Designing a minibinder for a Heliorestis nuclease domain

The starting design is a 93-residue minibinder that lays a β-sheet against a helical stretch of its target and the neighboring loops. The target is a Phage-Barnase-EndoU-ColicinE5/D-RelE like nuclease 3 domain-containing protein from Heliorestis. All structures and binding outcomes here are computed, not measured.

Target: MKKRIFDPSSRDIQIVGELDLEKVKSLVGVQFPEATVYIYPGAIKHIKKKHADIFETHYFFIPEIIVAPDYIGKNPKEPASIELYKRLNPTLLVAVKLSPKGYLHLSSFYDLDNAEHKIQKRLRTGRIVPYK

Starting design: EKVRARITSDGKYKEVKVKLAQLDDIVFIIIIMINSDGKKTIVHIEFDLKTRTAEVVGDSKNVKVTVTPDPDNPRKLRATFPDEGVTVDAEVV

Backbone model:
């Protein structure tokens, strides 16, 4: 990949990817009104404040995580949100949330602490499934 | 997999860090150079271990870098940063 998909220093709303809506519906039972996932400058600022190191080194992978995660699930505390997991050493999590206006946006990005333990537990409870 | 790195610097940069991420057979070597003011220059190198090819990817913002895979070790490369005075020899272990 020679070209970045989004500019982390931009103050504009940017597109970071598109969800496969049929696969999302079949895997987690959520039907979103559109596939485009946006990233807002405020979300970048928030992620940099909490997870600066992982964002600076791994933001490059966000579009790949959206298109081809290893696992997908719903956050049980956030019914309008999905979680996308990718094993990239470390394991990364992208949360995508549907706004009240019907737009999908990246709401969280971080490396998952104790990732293998959490993945196994979330698979057992059905919180996540393989992204097939 | 892990990365083992040897860093040679002329002293213009206070700190150089090397990290690794992996997607299948493609390894990403991430080089972080921190100057005396604390500003970071981050370079991503995509290293395909099967083809032994490497290229700079992502937002490099005019960073001059020469990336040379090692002719004798398929898991090694050298990245040279002439403006920063930094050379990184990195091996995927």
């Amino acid at each position: 990949m020679k070209k970045r998909i989004f500019d982390p220093s931009s103050r504009d709303i940017q597109i970071v990817g598109e969800l496969d809506l049929e696969k999302v519906k079949s895997l987690v039972g959520v039907q979103f009104p559109e596939a485009t996932v946006y990233i807002y400058p405020g979300a970048i600022k928030h992620i940099k404040k909490k997870h600066a190191d992982i964002f600076e080194t791994h933001y490059f992978f966000i579009p790949e995580i959206i298109v081809a995660p290893d696992y997908i699930g719903k956050n049980p505390k956030e019914p309008a949100s999905i979680e996308l997991y990718k094993r990239l050493n470390p394991t990364l999590l992208v949360a995508v949330k549907l706004s009240p206006k019907g737009y999908l946006h990246l709401s969280s990005f971080y490396d998952l602490d104790n990732a293998e333990h959490k993945i196994q537990k979330r698979l057992r409870t059905g919180r996540i499934v393989p992204y097939k | 997999e892990k990365v083992r790195a040897r860093i040679t610097s002329d002293g213009k940069y206070k700190e150089v860090k090397v990290k690794l991420a992996q997607l299948d057979d493609i390894v990403f070597i991430i080089i972080i150079m921190i100057n005396s003011d604390g500003k970071k220059t981050i370079v991503h190198i995509e290293f395909d271990l099967k083809t032994r090819t490497a290229e700079v990817v992502g937002d490099s913002k005019n960073v001059k870098v020469t990336v040379t895979p090692d002719p004798d070790n398929p898991r090694k490369l050298r990245a040279t940063f002439p403006d920063e005075g930094v050379t990184v020899d990195a091996e995927v272990v």

The binder's Ala21, Phe28 and Val57 cover target Phe60 and Phe61, while its Ile30 and Ile32 rest on target Thr57. Binder Lys40 forms salt bridges with target Asp53 and Glu56, and binder Gln22 pairs its backbone with target Leu88. Each round makes replacements in the incumbent, the best binder so far.

Round 1. Histidine 44 to tryptophan alters a fourth-strand residue that hydrogen-bonds to the backbone of target Thr57. After this replacement, predicted affinity is higher. Trp44 keeps the bond and packs against target Thr57, Tyr59, Phe60 and Phe61, probably because its larger ring offers both an NH donor and a broad nonpolar face. Binder Val57 also gains a backbone bond to target Lys3. This design becomes the incumbent.

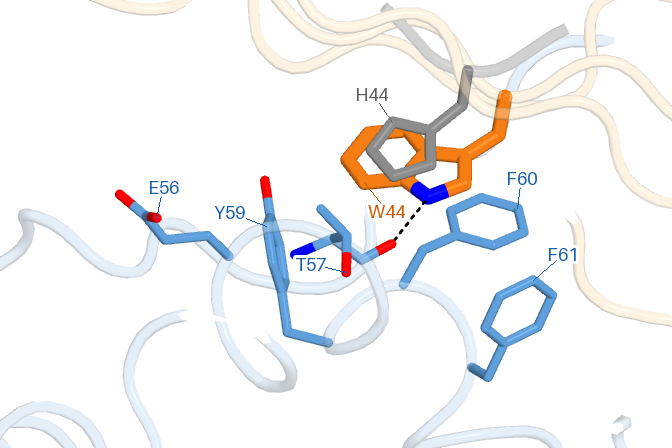
Histidine 44 to tryptophan near target Thr57, Tyr59, Phe60 and Phe61, with the old side chain gray, the new one orange and target residues blue. The close-ups each come from a single predicted structure, whose polar contacts are dashed; a bond that most other predictions lack is treated as absent in the text.

Round 2. Alanine 21 to histidine, aspartate 59 to glutamate and serine 60 to valine come together. Ala21 touches target Phe61 and Leu88, Asp59 now forms a salt bridge with target Lys2, and Ser60 grazes target Tyr59. The prediction: a far worse binder. No reliable bound arrangement emerges. Histidine may crowd the alanine's space, but the three effects cannot be separated.

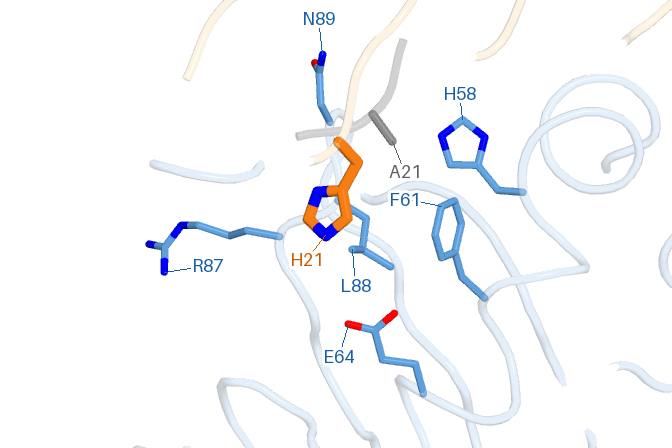
Alanine 21 to histidine near target Phe61 and Leu88.

Round 3. Phenylalanine 28 to tyrosine accompanies glycine 58 to alanine. Phe28 lies against target Phe61, and Gly58 only brushes target Lys2 and Phe60. The modelled affinity trails that of the incumbent. Tyr28 keeps its partner, and both new residues reach target Phe60, so added contact does not explain the loss.

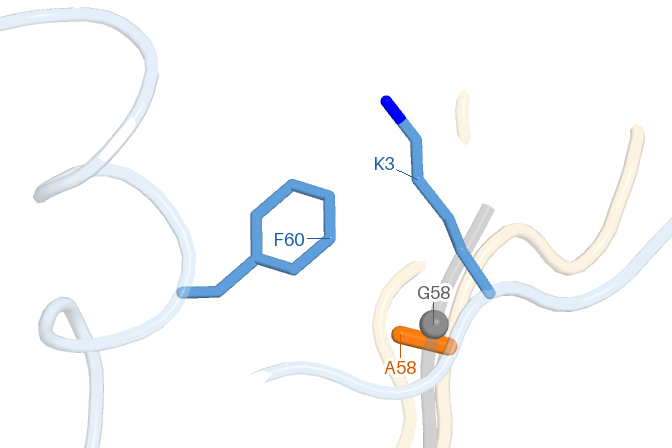
Glycine 58 to alanine beside target Lys3 and Phe60.

Round 4. Phenylalanine 28 to methionine changes the ring against target Phe61, and glutamate 55 to glutamine changes a residue hydrogen-bonded to the backbone of target Met1. With this pair, affinity is expected to decrease. Both contacts survive, but binder Trp44 loses target Phe61. A flexible methionine may support the aromatic cluster less well, or the lost charge may matter.

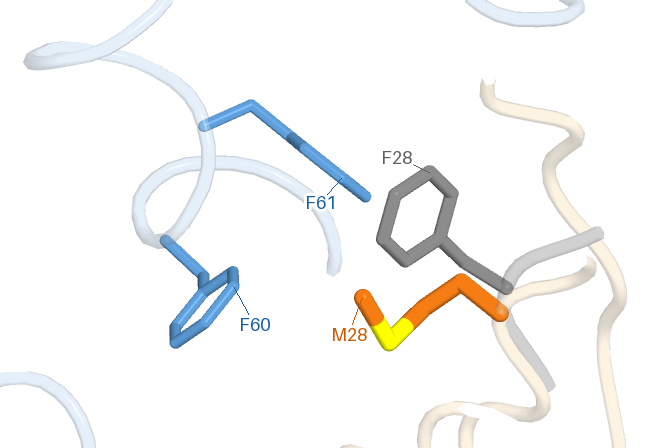
Phenylalanine 28 to methionine beside target Phe60 and Phe61.

Round 5. Glutamate 55 to lysine reverses the charge of the fifth-strand residue bonded to target Met1. Afterward, computed affinity is lower. Lys55 finds no lasting partner, plausibly because it cannot accept a hydrogen bond and faces a target segment that is already positive.

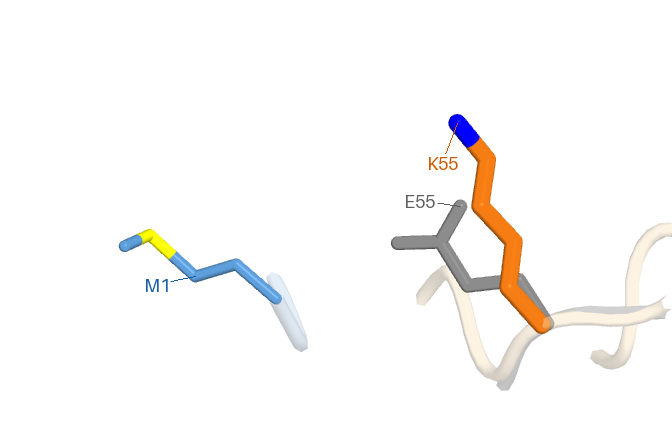
Glutamate 55 to lysine near target Met1.

Round 6. Valine 56 to isoleucine enlarges a side chain resting on target Lys2. The prediction: essentially no change in binding. Ile56 only skims target Met1 and Lys2, so the extra carbon seems to add nothing. The incumbent stays.

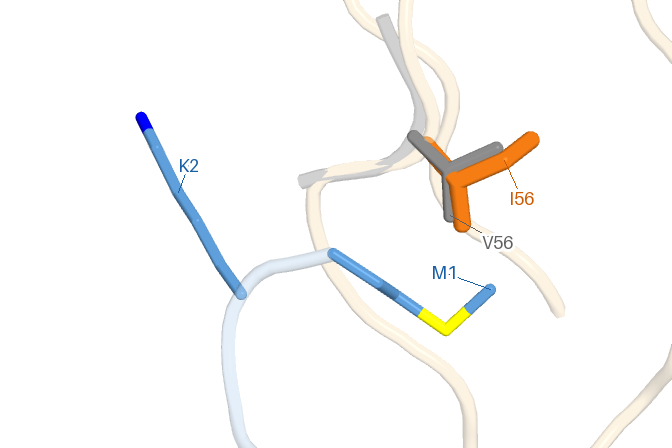
Valine 56 to isoleucine beside target Met1 and Lys2.

Round 7. Glutamate 1 to glutamine neutralizes the binder's first side chain, in faint contact with target Asn89. The predicted affinity roughly equals that of the incumbent, which is retained. Gln1 is just as peripheral, suggesting that this charge matters little.

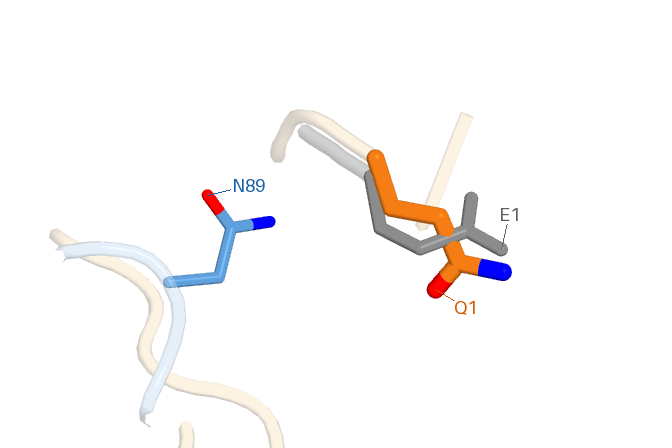
Glutamate 1 to glutamine near target Asn89.

Round 8. Valine 57 to serine affects a residue that packs against target Phe60 and pairs its backbone with target Lys3. Affinity is expected to fall. Ser57 hardly reaches the ring, the backbone bond disappears, and binder Glu55 loses target Met1. Valine's branched, nonpolar side chain probably both steadies the strand and covers the ring.

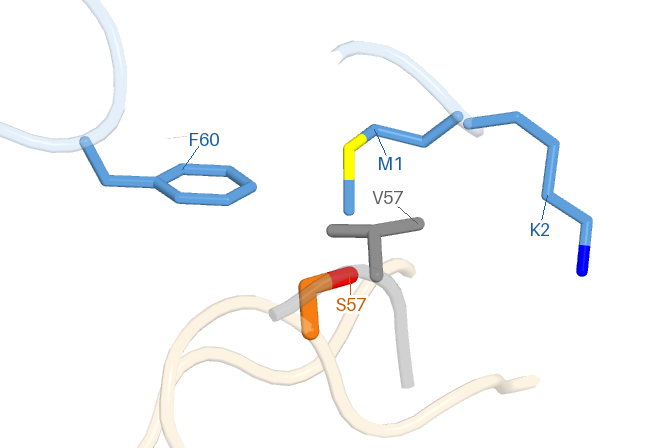
Valine 57 to serine near target Met1, Lys2 and Phe60.

Round 9. Glutamate 1 to methionine, glutamine 22 to histidine and phenylalanine 28 to tyrosine are combined. The old residues respectively graze target Asn89, pair with the backbone of target Leu88 and touch target Phe61. After these replacements, modelled affinity is about the same, and the incumbent stands. Those contacts persist, and His22 adds packing and a hydrogen bond with target Asn89. Tyr28 looks tolerable here, which casts suspicion on Ala58 in round 3, although gains and losses could be cancelling.

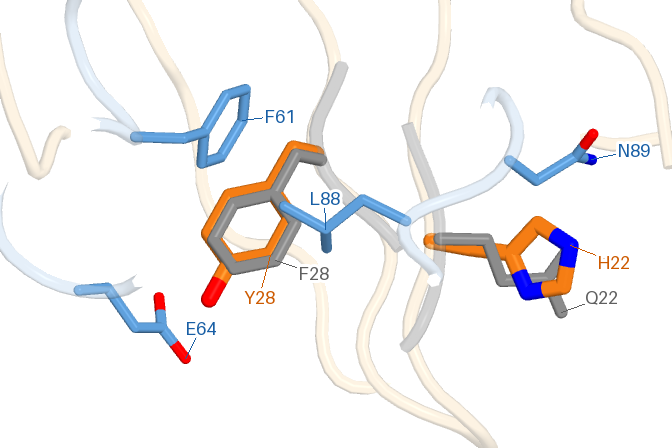
Glutamine 22 to histidine and phenylalanine 28 to tyrosine near target Phe61, Leu88 and Asn89.

Round 10. Valine 57 to lysine puts a long, charged side chain at the position touching target Phe60 and Lys3. The prediction: a worse binder. Lys57 still reaches the ring, but the backbone bond goes, as does binder Asp59's salt bridge to target Lys2. As with serine, losing β-branching may loosen the strand pairing.

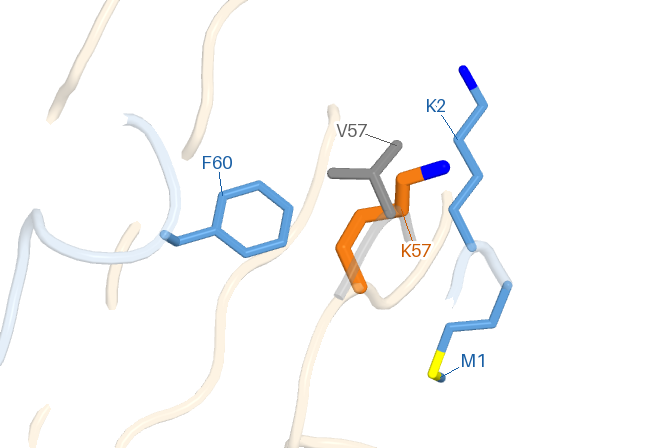
Valine 57 to lysine near target Met1, Lys2 and Phe60.

Round 11. Aspartate 59 to tyrosine exchanges the acid paired with target Lys2 for a ring. The computed affinity falls short of the incumbent's. The tyrosine merely brushes target Lys3, and binder Glu55 lets go of target Met1. The salt bridge likely helps hold the target's N-terminus in place.

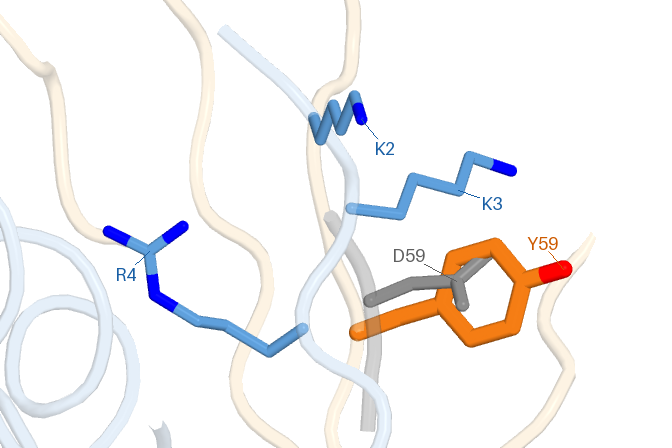
Aspartate 59 to tyrosine near target Lys2, Lys3 and Arg4.

Round 12. Glutamate 1 to lysine reverses the charge that sits loosely by target Asn89. Affinity is expected to stay put, more or less. Lys1 makes the same faint contact, again suggesting indifference to charge. The incumbent is kept.

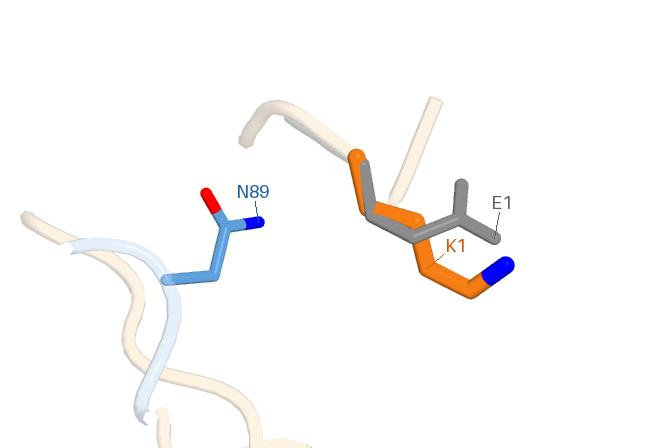
Glutamate 1 to lysine near target Asn89.

Round 13. Isoleucine 32 to tyrosine changes a third-strand residue lying on target Thr57. After this replacement, predicted affinity is higher. Tyr32 spans target Glu56 and Thr57, and its longer reach may seat the sheet better: binder Lys17 gains a salt bridge to target Asp53, and the backbone of binder Leu20 bonds to target His58. This is the new incumbent.

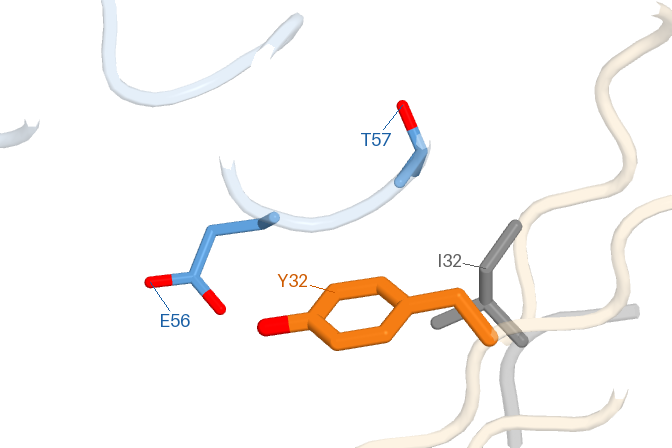
Isoleucine 32 to tyrosine beside target Glu56 and Thr57.

Round 14. Glutamate 1 to leucine joins alanine 21 to glutamine. Glu1 now bonds through its backbone to target Asn89, and Ala21 touches target Phe61. The prediction: a much worse binder. No dependable complex is found. Since position 1 has tolerated other changes, the likelier cause is a larger, polar residue at 21, as in round 2.

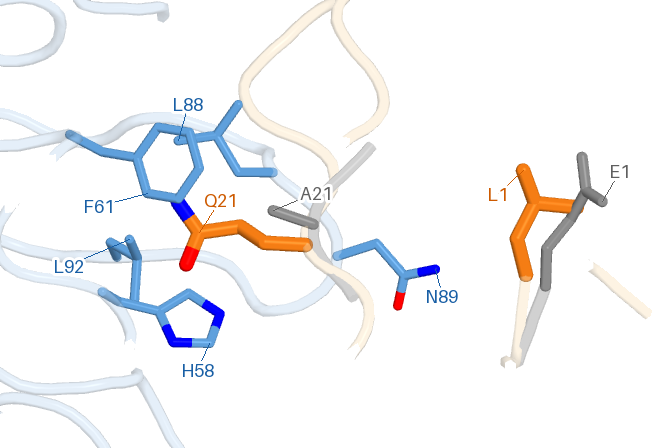
Alanine 21 to glutamine and glutamate 1 to leucine, laid onto the earlier design's pose near target Phe61, Leu88 and Asn89.

Round 15. Leucine 20 to lysine and glutamine 22 to tryptophan alter second-strand residues whose backbones bond to target His58 and Leu88, respectively. The modelled affinity exceeds that of the incumbent. Both bonds remain, while Lys20 hydrogen-bonds to target Asn89 and Trp22 packs against it. Either could account for the firmer predicted hold on this loop, and both are carried forward.

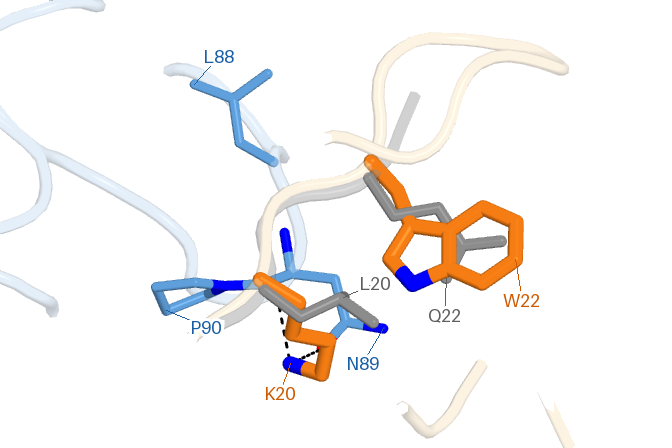
Leucine 20 to lysine and glutamine 22 to tryptophan beside target Leu88, Asn89 and Pro90.

Round 16. Glutamate 1 to leucine, tyrosine 13 to valine and isoleucine 42 to valine come together. Glu1 grazes target Asn89, Tyr13 has no regular partner, and Ile42 rests on target Thr57. Affinity is expected to increase. Leu1 and Val13 make no lasting target contact, and Val42 just brushes target Glu56. Binder Trp44 regains target Thr57, and a backbone bond to target Asn89 forms at Trp22 as Lys20 loses its bonds there. The smaller Val42 may let the sheet settle, but the contacts give no clear explanation. All three replacements enter the incumbent.

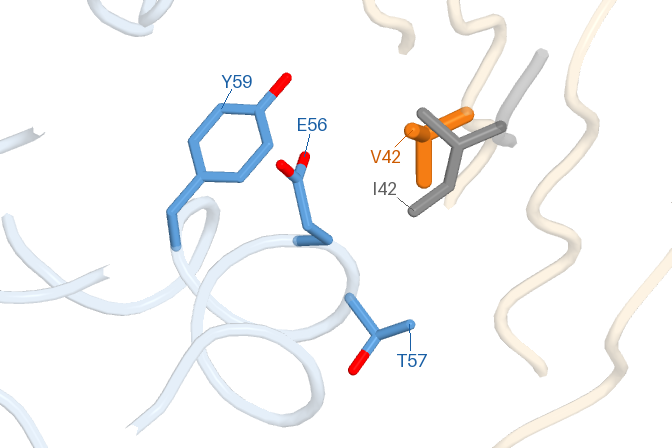
Isoleucine 42 to valine near target Glu56, Thr57 and Tyr59.

Round 17. Lysine 19 to glutamine, phenylalanine 28 to glutamate and serine 60 to methionine are combined. Lys19 touches target Thr57, Phe28 meets target Phe61, and Ser60 skims target Tyr59. After these replacements, computed affinity is far lower. The complex cannot be placed with confidence. Burying a charge against Phe61 is a plausible cause, though it is not tested alone.

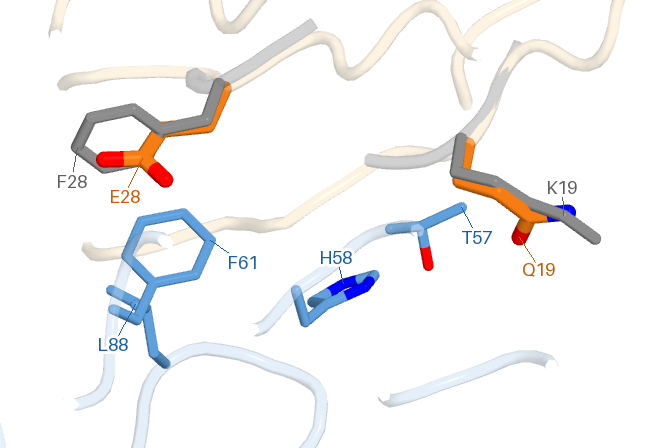
Phenylalanine 28 to glutamate and lysine 19 to glutamine, laid onto the earlier design's pose near target Thr57 and Phe61.

Round 18. Tryptophan 22 to methionine accompanies lysine 40 to glutamate. Trp22 holds target Leu88 and Asn89, while Lys40 forms a salt bridge with target Glu56 and lies near target Lys48. The prediction: a far worse binder. No trustworthy binding arrangement remains. Glu40 would face another acid and Met22 gives up the broad ring, so either or both may be responsible.

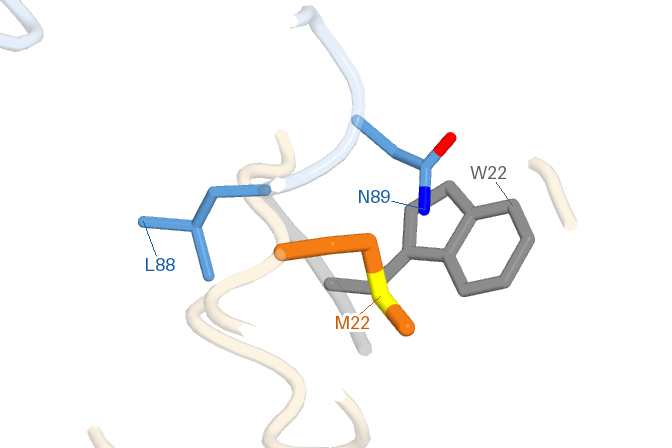
Tryptophan 22 to methionine, laid onto the earlier design's pose beside target Leu88 and Asn89.

The best design overall comes from round 16. It carries Leu1, Val13, Lys20, Trp22, Tyr32, Val42 and Trp44, has a confidently modelled interface, and is predicted to bind far better than the start.

Final design: LKVRARITSDGKVKEVKVKKAWLDDIVFIIIYMINSDGKKTVVWIEFDLKTRTAEVVGDSKNVKVTVTPDPDNPRKLRATFPDEGVTVDAEVV

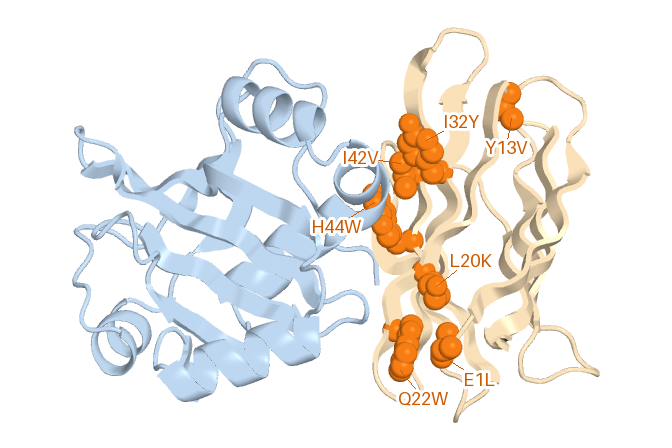
The final complex, with the target pale blue, the binder pale orange and side chains that differ from the start as orange spheres.

For this target, the predictions favor nonpolar cover over its helical patch from Glu56 to Phe61: tryptophan at binder position 44, tyrosine at 32, and retained Ile30, Phe28 and small Ala21. Beside the target's basic N-terminus, they favor β-branched Val57 flanked by acidic Glu55 and Asp59. At the target's Leu88–Asn89 loop, they favor backbone pairing through position 22, with Trp22 and Lys20 supported only as a pair. Binder Lys17 and Lys40 complement target Asp53 and Glu56, while position 1 appears permissive.

The predictions argue against serine or lysine at binder position 57, lysine at 55 and tyrosine at 59. Less certainly, because these came only in combinations, they disfavor larger polar residues at 21 and acids at 28 or 40.